The starting design is a 116-residue nanobody (VHH) modelled against a lipoprotein from Sphingomonadales. It lays its CDR3 loop along a strand of the target, while its framework covers a neighbouring hydrophobic patch. All structures and effects on binding here are computed predictions, not measurements.

Target sequence: MRPWILGSGLCLAPLLLAGCSGTHEPPRLTEKQTSELERALAGKVPGEKTSCVNRESQSNLTAISNSVLLYRVSRRLVYRNDLIGSCSGLSRGDTLIIRTWGSQYCRGDQITSADLMTGMVTGNCALGDFTPYRAPSK

Starting design: QLQLVESGGGLVQAGGSLRLSCTASGSVPLMGWFRQGPGKEREFVAVIIVSNGATYYVDSVKGRFTISRDNAKNTLYLQMNSLKSEDTAVYYCAASAGKRNTLDYWGKGTRVTVSS

Computed backbone of the complex, before any changes:
């Protein structure tokens, strides 16, 4: 006959980590922003990222959020640019001030967002890479 | 392609005045002036919305600088009065070619030096 001995060890692990993990959330697109982005890219196929794109004579660069821009070249071609950092105020329509020279937008081009009514800078960020979204050939 | 050409920079004594000009090669909805002082970042000075003439200024130049535009000539002006040594900078004309919420065309700049 062999008795079973069940030892119940109560381990009280001390809480050495006072911080809560994962409490910092990056800004997320709102439902409206997500729908706007999806509509703009609908029916288009993403291509390889590029660091520079030619700047058209009229600006078609628009903000989806404080960190995502769309550069619309034509009905068939839109670039998505995920900014390096974020520019507060873009989602409410603050002015993009982009430091460029020459004929292109390039990764690393400095962006300042500004509220024209106050003349105040509301954010600083930079262009990231451009992801092309192209409509398939007919 | 839109081109912007500045002129009117120079050397002036403190308390003096200068008038900067910027000629655009075509009509644009938004124009403004920026400046970059020695060792400093490029900063906003003034902007005009062409369609309604609304103007906005950085606080440090309010009451001393006036932005204006001659629509017939596609020419932007900056009248700078009561100049101070801290106004020393290269002044850049900027414009939006399509949508007024993006300033992404720049001139080469014109240098302003304010001596004490």
């Amino acid at each position: 006959m062999r008795p079973w001995i069940l030892g119940s060890g109560l381990c009280l692990a001390p809480l050495l980590l006072a911080g809560c993990s994962g409490t910092h959330e990056p800004p997320r697109l709102t439902e409206k922003q997500t729908s706007e982005l999806e509509r703009a890219l609908a029916g288009k196929v993403p291509g390889e990222k590029t660091s520079c794109v030619n700047r058209e004579s009229q600006s078609n660069l628009t903000a989806i959020s404080n960190s995502v821009l769309l550069y619309r070249v034509s009905r068939r071609l839109v670039y998505r640019n995920d900014l390096i950092g974020s520019c507060s105020g873009l989602s409410r329509g603050d002015t993009l001030i982009i430091r460029t020279w020459g004929s292109q937008y390039c990764r690393g081009d400095q962006i300042t967002s500004a509220d024209l009514m106050t003349g105040m800078v509301t954010g600083n960020c930079a262009l990231g890479d451009f992801t092309p979204y192209r409509a398939p050939s007919k | 392609q839109l081109q912007l050409v500045e002129s009117g920079g120079g050397l002036v004594q403190a308390g003096g005045s200068l008038r900067l000009s910027c000629t655009a090669s075509g009509s644009v909805p938004l124009m403004g002036w920026f400046r970059q002082g020695p060792g400093k970042e490029r900063e906003f000075v003034a902007v005009i919305i062409v369609s309604n003439g609304a103007t906005y200024y950085v606080d440090s130049v309010k009451g001393r600088f006036t932005i204006s535009r001659d629509n017939a000539k596609n020419t932007l002006y900056l009248q700078m009065n009561s100049l101070k040594s801290e106004d020393t900078a290269v002044y850049y004309c900027a414009a939006s070619a399509g949508k007024r919420n993006t300033l992404d065309y720049w001139g080469k700049g014109t240098r302003v030096t304010v001596s004490s």

Numbering is sequential along each chain, not by an antibody scheme. Binder Asn101 and Leu103 pair backbone to backbone with target Leu96, and Leu103 also pairs with Ile98. Binder Phe34, Leu103 and Trp106 gather around target Ile97, while binder Leu30, Val47 and Tyr56 meet target Leu116. Binder Asp104 hydrogen-bonds to target Tyr105 and, through its own backbone, to target Arg55 and Thr100.

The predicted effect of the first step, N101F, is that binding gets weaker. With phenylalanine in place of the asparagine that pairs with target Leu96, the binder has no reliable placement. A bulky ring may fit poorly at this end of the strand pairing. The starting design remains the parent sequence, the best so far and the basis for the next step.

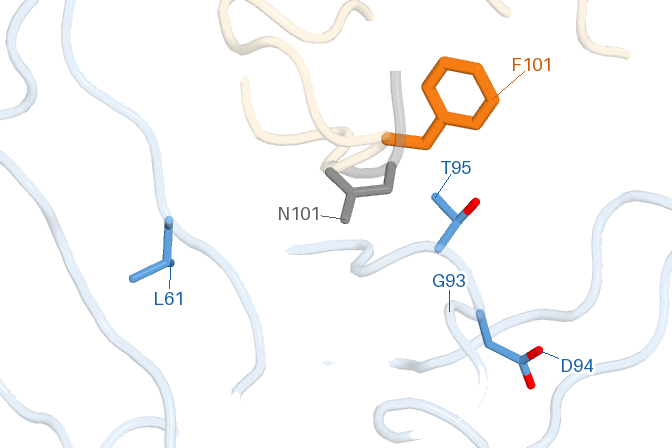
N101F near target Leu61, Gly93, Asp94 and Thr95, with the old side chain gray, the new one orange and target residues blue. Throughout, dashed lines are the polar contacts of just the one model drawn; the discussion ignores those that don't recur across predictions.

As for I49Y with G98S, the binder ends up binding better in the prediction. Neither old residue had a steady contact. Ser98 now hydrogen-bonds to the backbone of target Ser59 and rests against Asn60, while Tyr49 grazes target Thr95 and Leu116. Binder Thr102 also gains a bond to the backbone of target Leu61. The credit cannot be divided, and both mutations are kept.

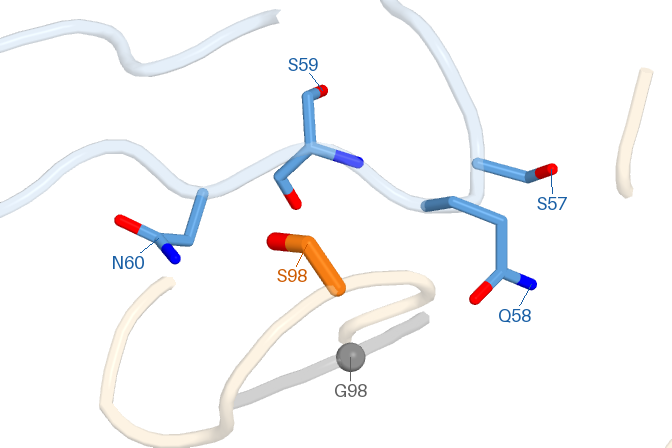
G98S beside target Ser57, Gln58, Ser59 and Asn60.

N101M modifies the binder next, and its predicted affinity falls sharply. In the parent sequence, Asn101 now supplements its strand pairing with hydrogen bonds to target Thr95 and the backbone of Gly93 and Asp94. Methionine has no amide to serve this polar site, which may be why the variant finds no dependable position.

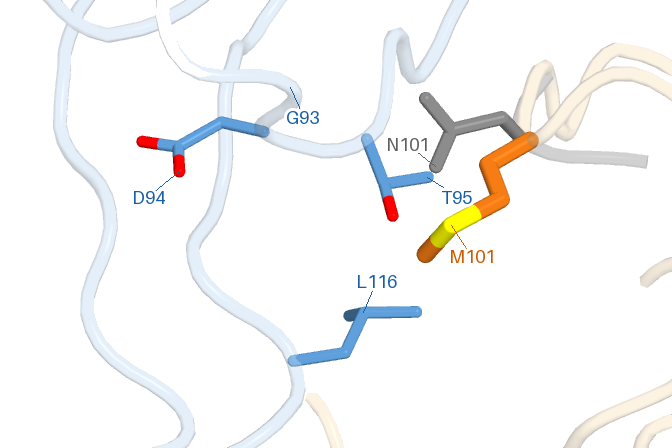
N101M with target Gly93, Asp94, Thr95 and Leu116.

All told, the V47T variant is expected to bind more weakly. Valine and threonine have similar shapes, and both touch target Leu116. The likely cost is a hydroxyl set against a hydrocarbon side chain that offers it no hydrogen bond.

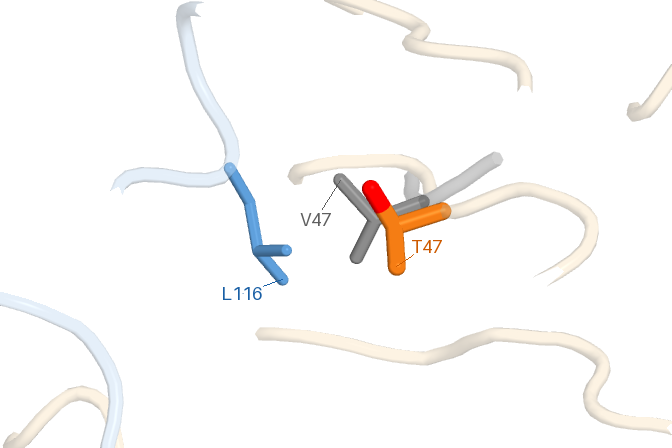
V47T next to target Leu116.

Here's the takeaway for D104N: predicted binding deteriorates greatly. Asp104 links to target Arg55, Thr100 and Tyr105, whereas the asparagine variant cannot be placed with any certainty. Size hardly changes, so the carboxylate's charge or its ability to accept hydrogen bonds probably matters.

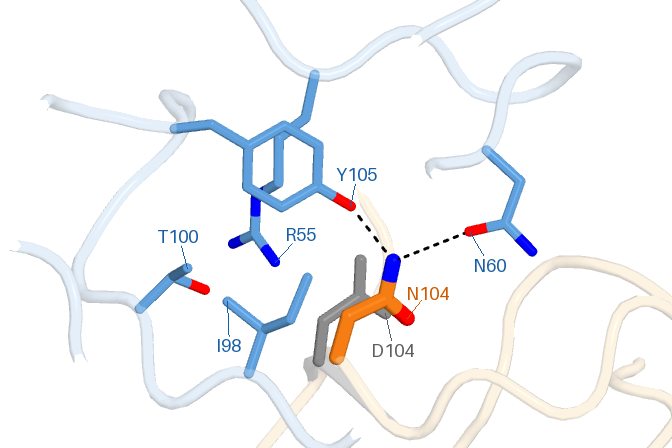
D104N among target Arg55, Thr100 and Tyr105.

For T102V, the computed verdict is beneficial. Threonine bonded to the backbone of target Leu61 and touched Leu96. Valine gives up that bond but lies against both Leu96 and Ile98, suggesting that this spot values a compact nonpolar group above a hydroxyl. T102V joins the parent sequence.

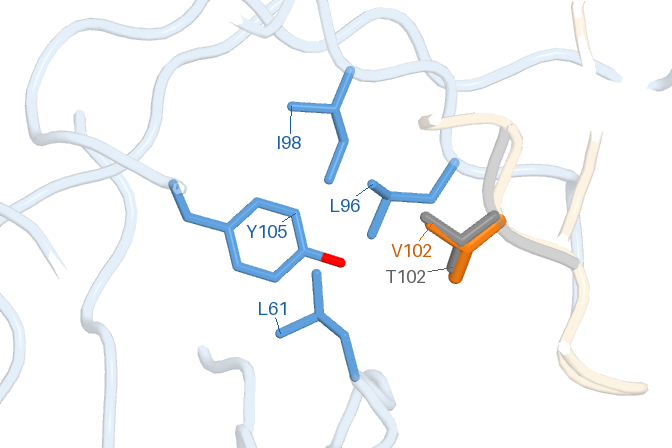
T102V with target Leu61, Leu96, Ile98 and Tyr105.

The predicted effect of Y56W with R100T is that binding gets weaker. Tryptophan keeps tyrosine's contacts with target Leu116 and Met117, position 100 trades target Thr62 for Asn60, and binder Phe44 loses touch with target Gly119. The framework may sit less snugly, but either mutation could be responsible.

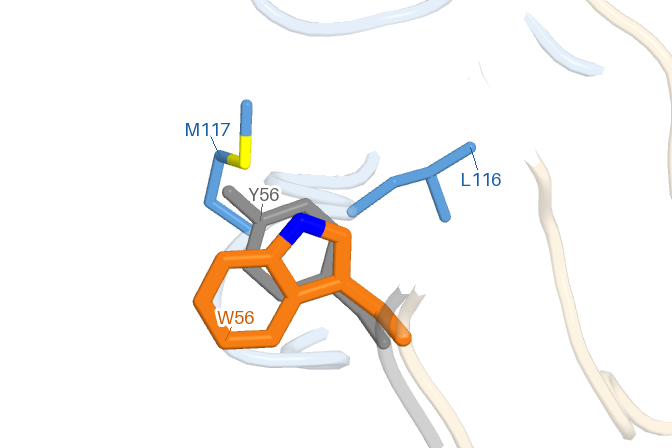
Y56W against target Leu116 and Met117.

As for Y56R, the modelled binder ends up binding worse. Arginine still meets target Leu116 and Met117, and even adds a hydrogen bond to the Met117 backbone. A flexible, charged side chain presumably covers these hydrophobic residues less well than the tyrosine ring.

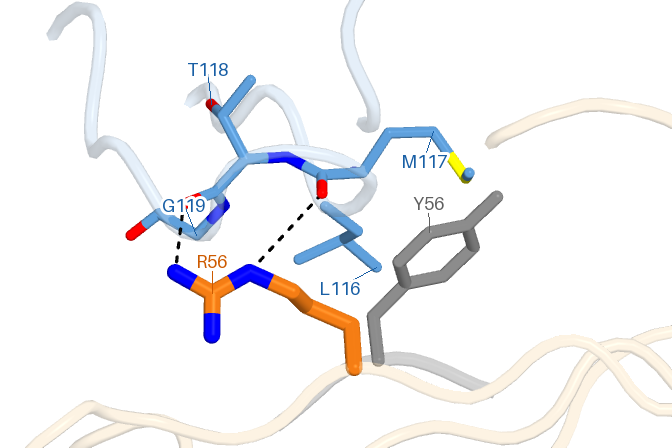
Y56R beside target Leu116, Met117, Thr118 and Gly119.

Through Y56W and V102W the binder gains two tryptophans, and its predicted affinity falls steeply. Tyr56 lay on target Leu116 and Met117, and Val102 on target Leu96 and Ile98, but now no trustworthy arrangement emerges. Y56W still allowed docking in the earlier pair, so crowding at 102 is plausible, though not isolated.

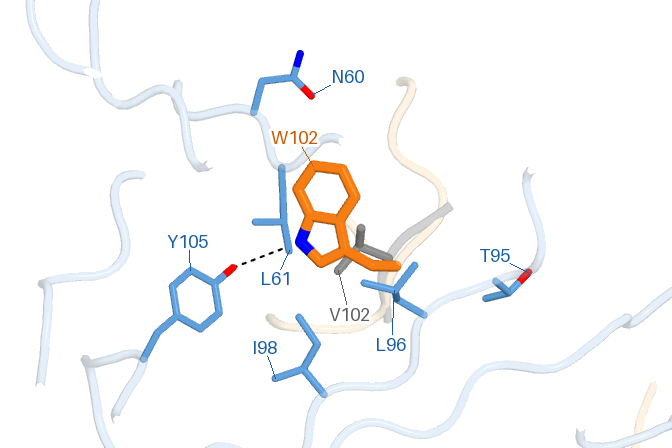
V102W amid target Asn60, Leu61, Leu96 and Ile98.

All told, the variant with Y56I and V102F is predicted to bind far more weakly. The same two hydrophobic contact sites are altered, and again the binder's position is uncertain. Losing the ring at 56, adding one at 102, or both could spoil the fit.

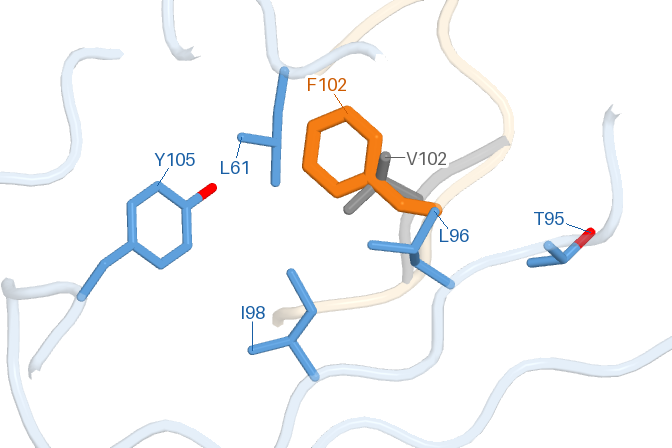
V102F near target Leu61, Leu96, Ile98 and Tyr105.

The takeaway for Y49T is that computed binding deteriorates. Tyr49 only brushes target Thr95 and Leu116, but threonine makes no lasting contact at all, and binder Arg100 comes away from target Thr62. The larger residue may help seat the binder, and Tyr49 stays.

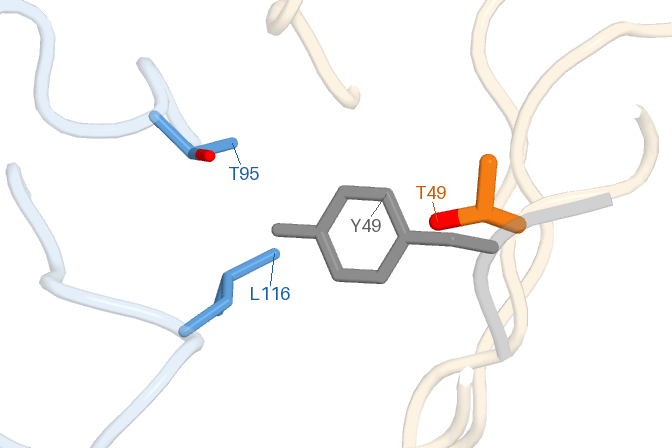
Y49T with target Thr95 and Leu116.

On L103I, the predicted verdict is beneficial. Like leucine, isoleucine touches target Thr95 and Ile97 and pairs with the backbone of Leu96 and Ile98, while binder Arg100 gains contact with target Asn60. The unchanged contacts at 103 do not explain the gain, though beta-branched residues generally favor strand conformations. L103I is carried forward.

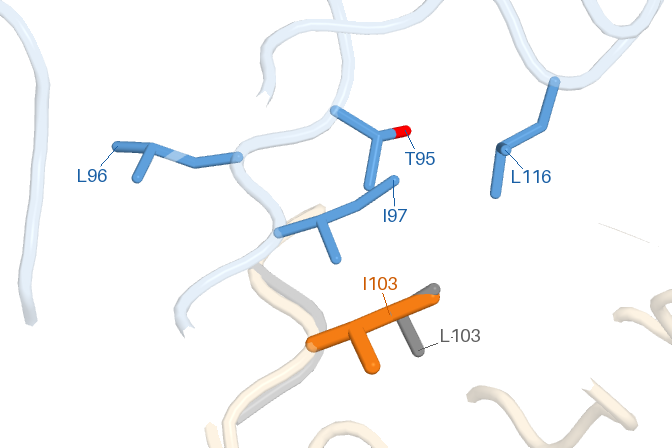
L103I alongside target Thr95, Leu96, Ile97 and Leu116.

The expected effect of R100T with V102W is that binding gets much weaker. Binder Thr100 keeps arginine's bond to the backbone of target Leu61 but loses its packing against Asn60, Leu61 and Thr62. Trp102 lies on target Asn60 and Leu61 instead of Leu96 and Ile98, and binder Ile103 parts from target Ile97. This fits a ring too large for the valine's site, although R100T may contribute.

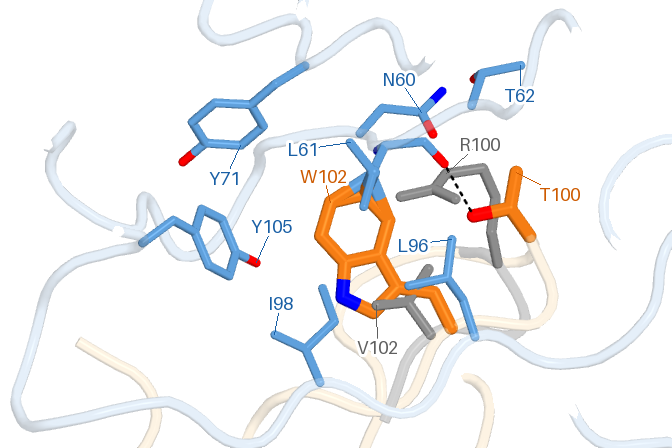
V102W and R100T near target Asn60, Leu61, Thr62, Leu96 and Ile98.

As for I103W, the binder ends up with far worse predicted binding. Isoleucine sits on target Thr95 and Ile97 at the centre of the strand pairing, and with tryptophan no convincing complex forms. The indole probably cannot fit while the two backbones stay close enough to bond.

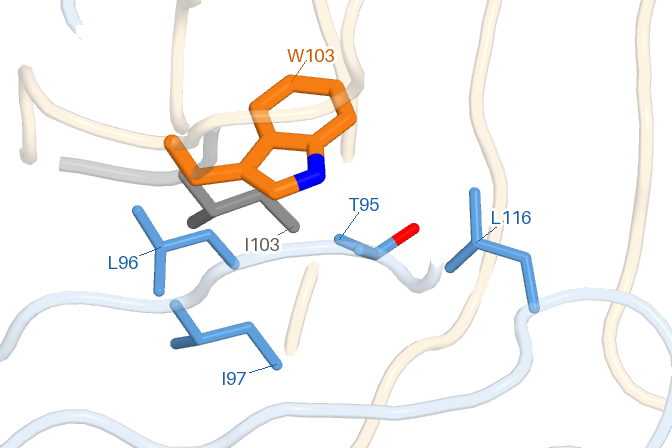
I103W by target Thr95, Leu96, Ile97 and Leu116.

When I103W and D104Q modify the binder together, its expected affinity drops a long way. The mutations replace both the isoleucine on target Ile97 and the carboxylate at target Tyr105, and the binding mode is left unresolved. I103W is very damaging alone, so this step says little about glutamine.

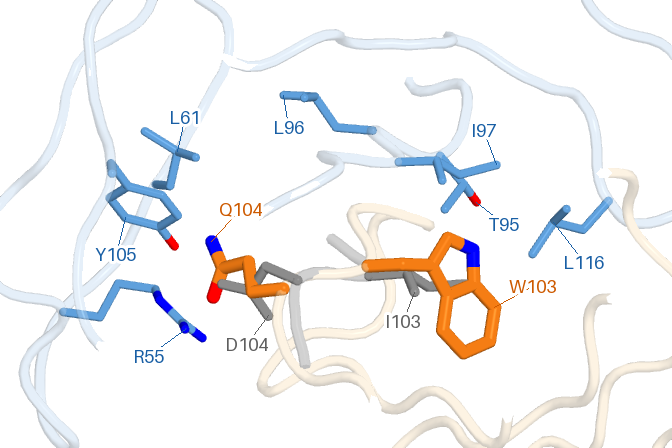
D104Q and I103W laid onto the earlier design's pose, with target Arg55, Thr95, Ile97 and Tyr105.

All told, the R100E variant is modelled to bind more strongly. Arginine lay along target Asn60, Leu61 and Thr62, whereas glutamate merely skims Thr95. Binder Lys99 takes up the contact with target Asn60, and binder Val102 loses target Leu96. These contacts do not readily explain the gain, which might come from the changed charge or a resettled loop. R100E enters the parent sequence.

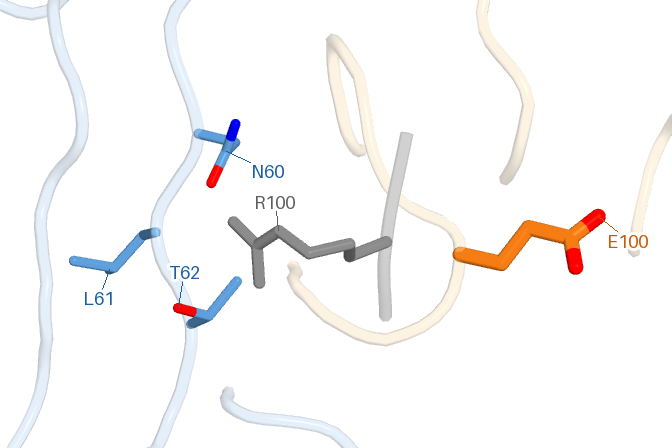
R100E with target Asn60, Leu61 and Thr62.

Here's the takeaway for D104L: binding is predicted to deteriorate severely. Leucine retains the backbone bond to target Arg55 and reaches Leu61 and Ile98, but the bonds to target Thr100 and Tyr105 disappear. Binder Lys99 and Tyr105 also lose target Asn60 and Arg55 respectively, though binder Val102 regains target Leu96. Added hydrophobic contact apparently cannot replace the aspartate's polar network.

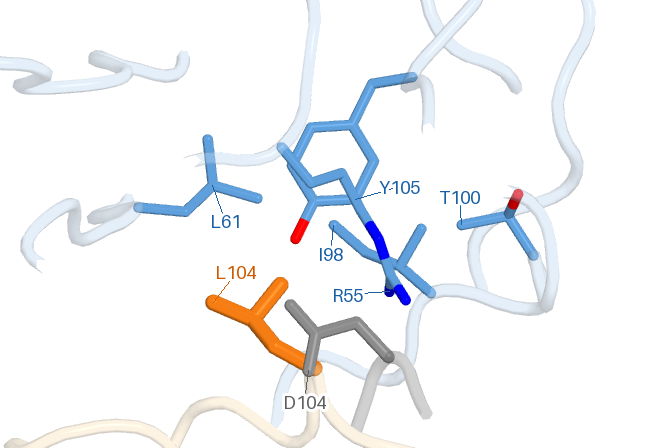
D104L among target Arg55, Leu61, Ile98, Thr100 and Tyr105.

For V28T with K99S, the computed verdict is inconsequential. Position 28 has no steady contact either way. Serine drops lysine's contact with target Asn60 while binder Val102 recovers target Leu96, changes that may offset each other. Neither mutation is kept.

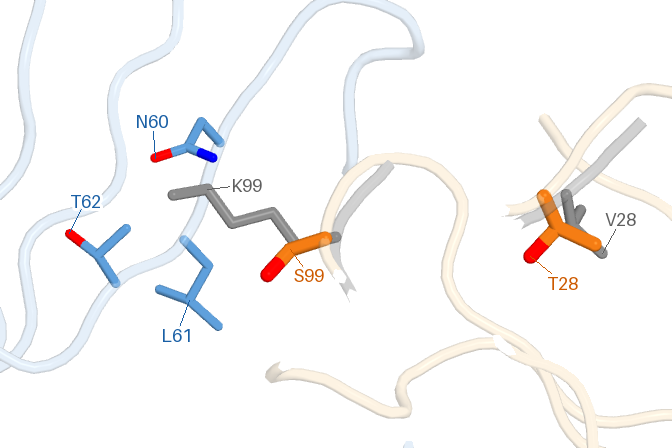
K99S and V28T, with target Asn60, Leu61 and Thr62.

The best design overall carries I49Y, G98S, R100E, T102V and L103I. It is predicted to bind far better than the starting design, and its interface is modelled with confidence.

Final design: QLQLVESGGGLVQAGGSLRLSCTASGSVPLMGWFRQGPGKEREFVAVIYVSNGATYYVDSVKGRFTISRDNAKNTLYLQMNSLKSEDTAVYYCAASASKENVIDYWGKGTRVTVSS

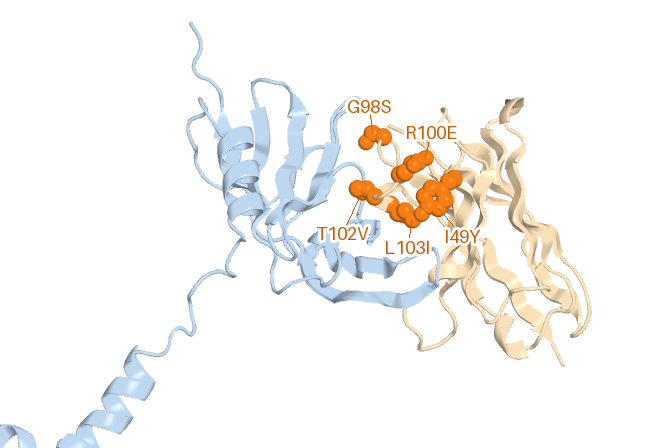
The whole final complex, with the target pale blue, the binder pale orange and side chains that differ from the start as orange spheres.

The predictions favor a binder whose residues 101 to 104 run along the target strand at Leu96 to Ile98. They prefer asparagine at 101, compact beta-branched hydrophobic residues at 102 and 103 (valine and isoleucine), and aspartate at 104, facing target Tyr105. Binder Phe34 and Trp106, never varied, cover target Ile97. Around target Leu116 and Met117, the preference is for nonpolar Val47 and aromatic Tyr56, with Tyr49 nearby. At the edge, glutamate is favored over arginine at 100, and Ser98 bonds to target Ser59, though its separate value is untested.

The predictions argue against large hydrophobic residues at 101, tryptophan at 103, loss of the carboxylate at 104, threonine at 47 or 49, and arginine at 56. Aromatic rings at 102 also look unfavorable, although they appear only alongside other mutations. Along this strand, a close fit that preserves the backbone pairing seems to matter more than added bulk.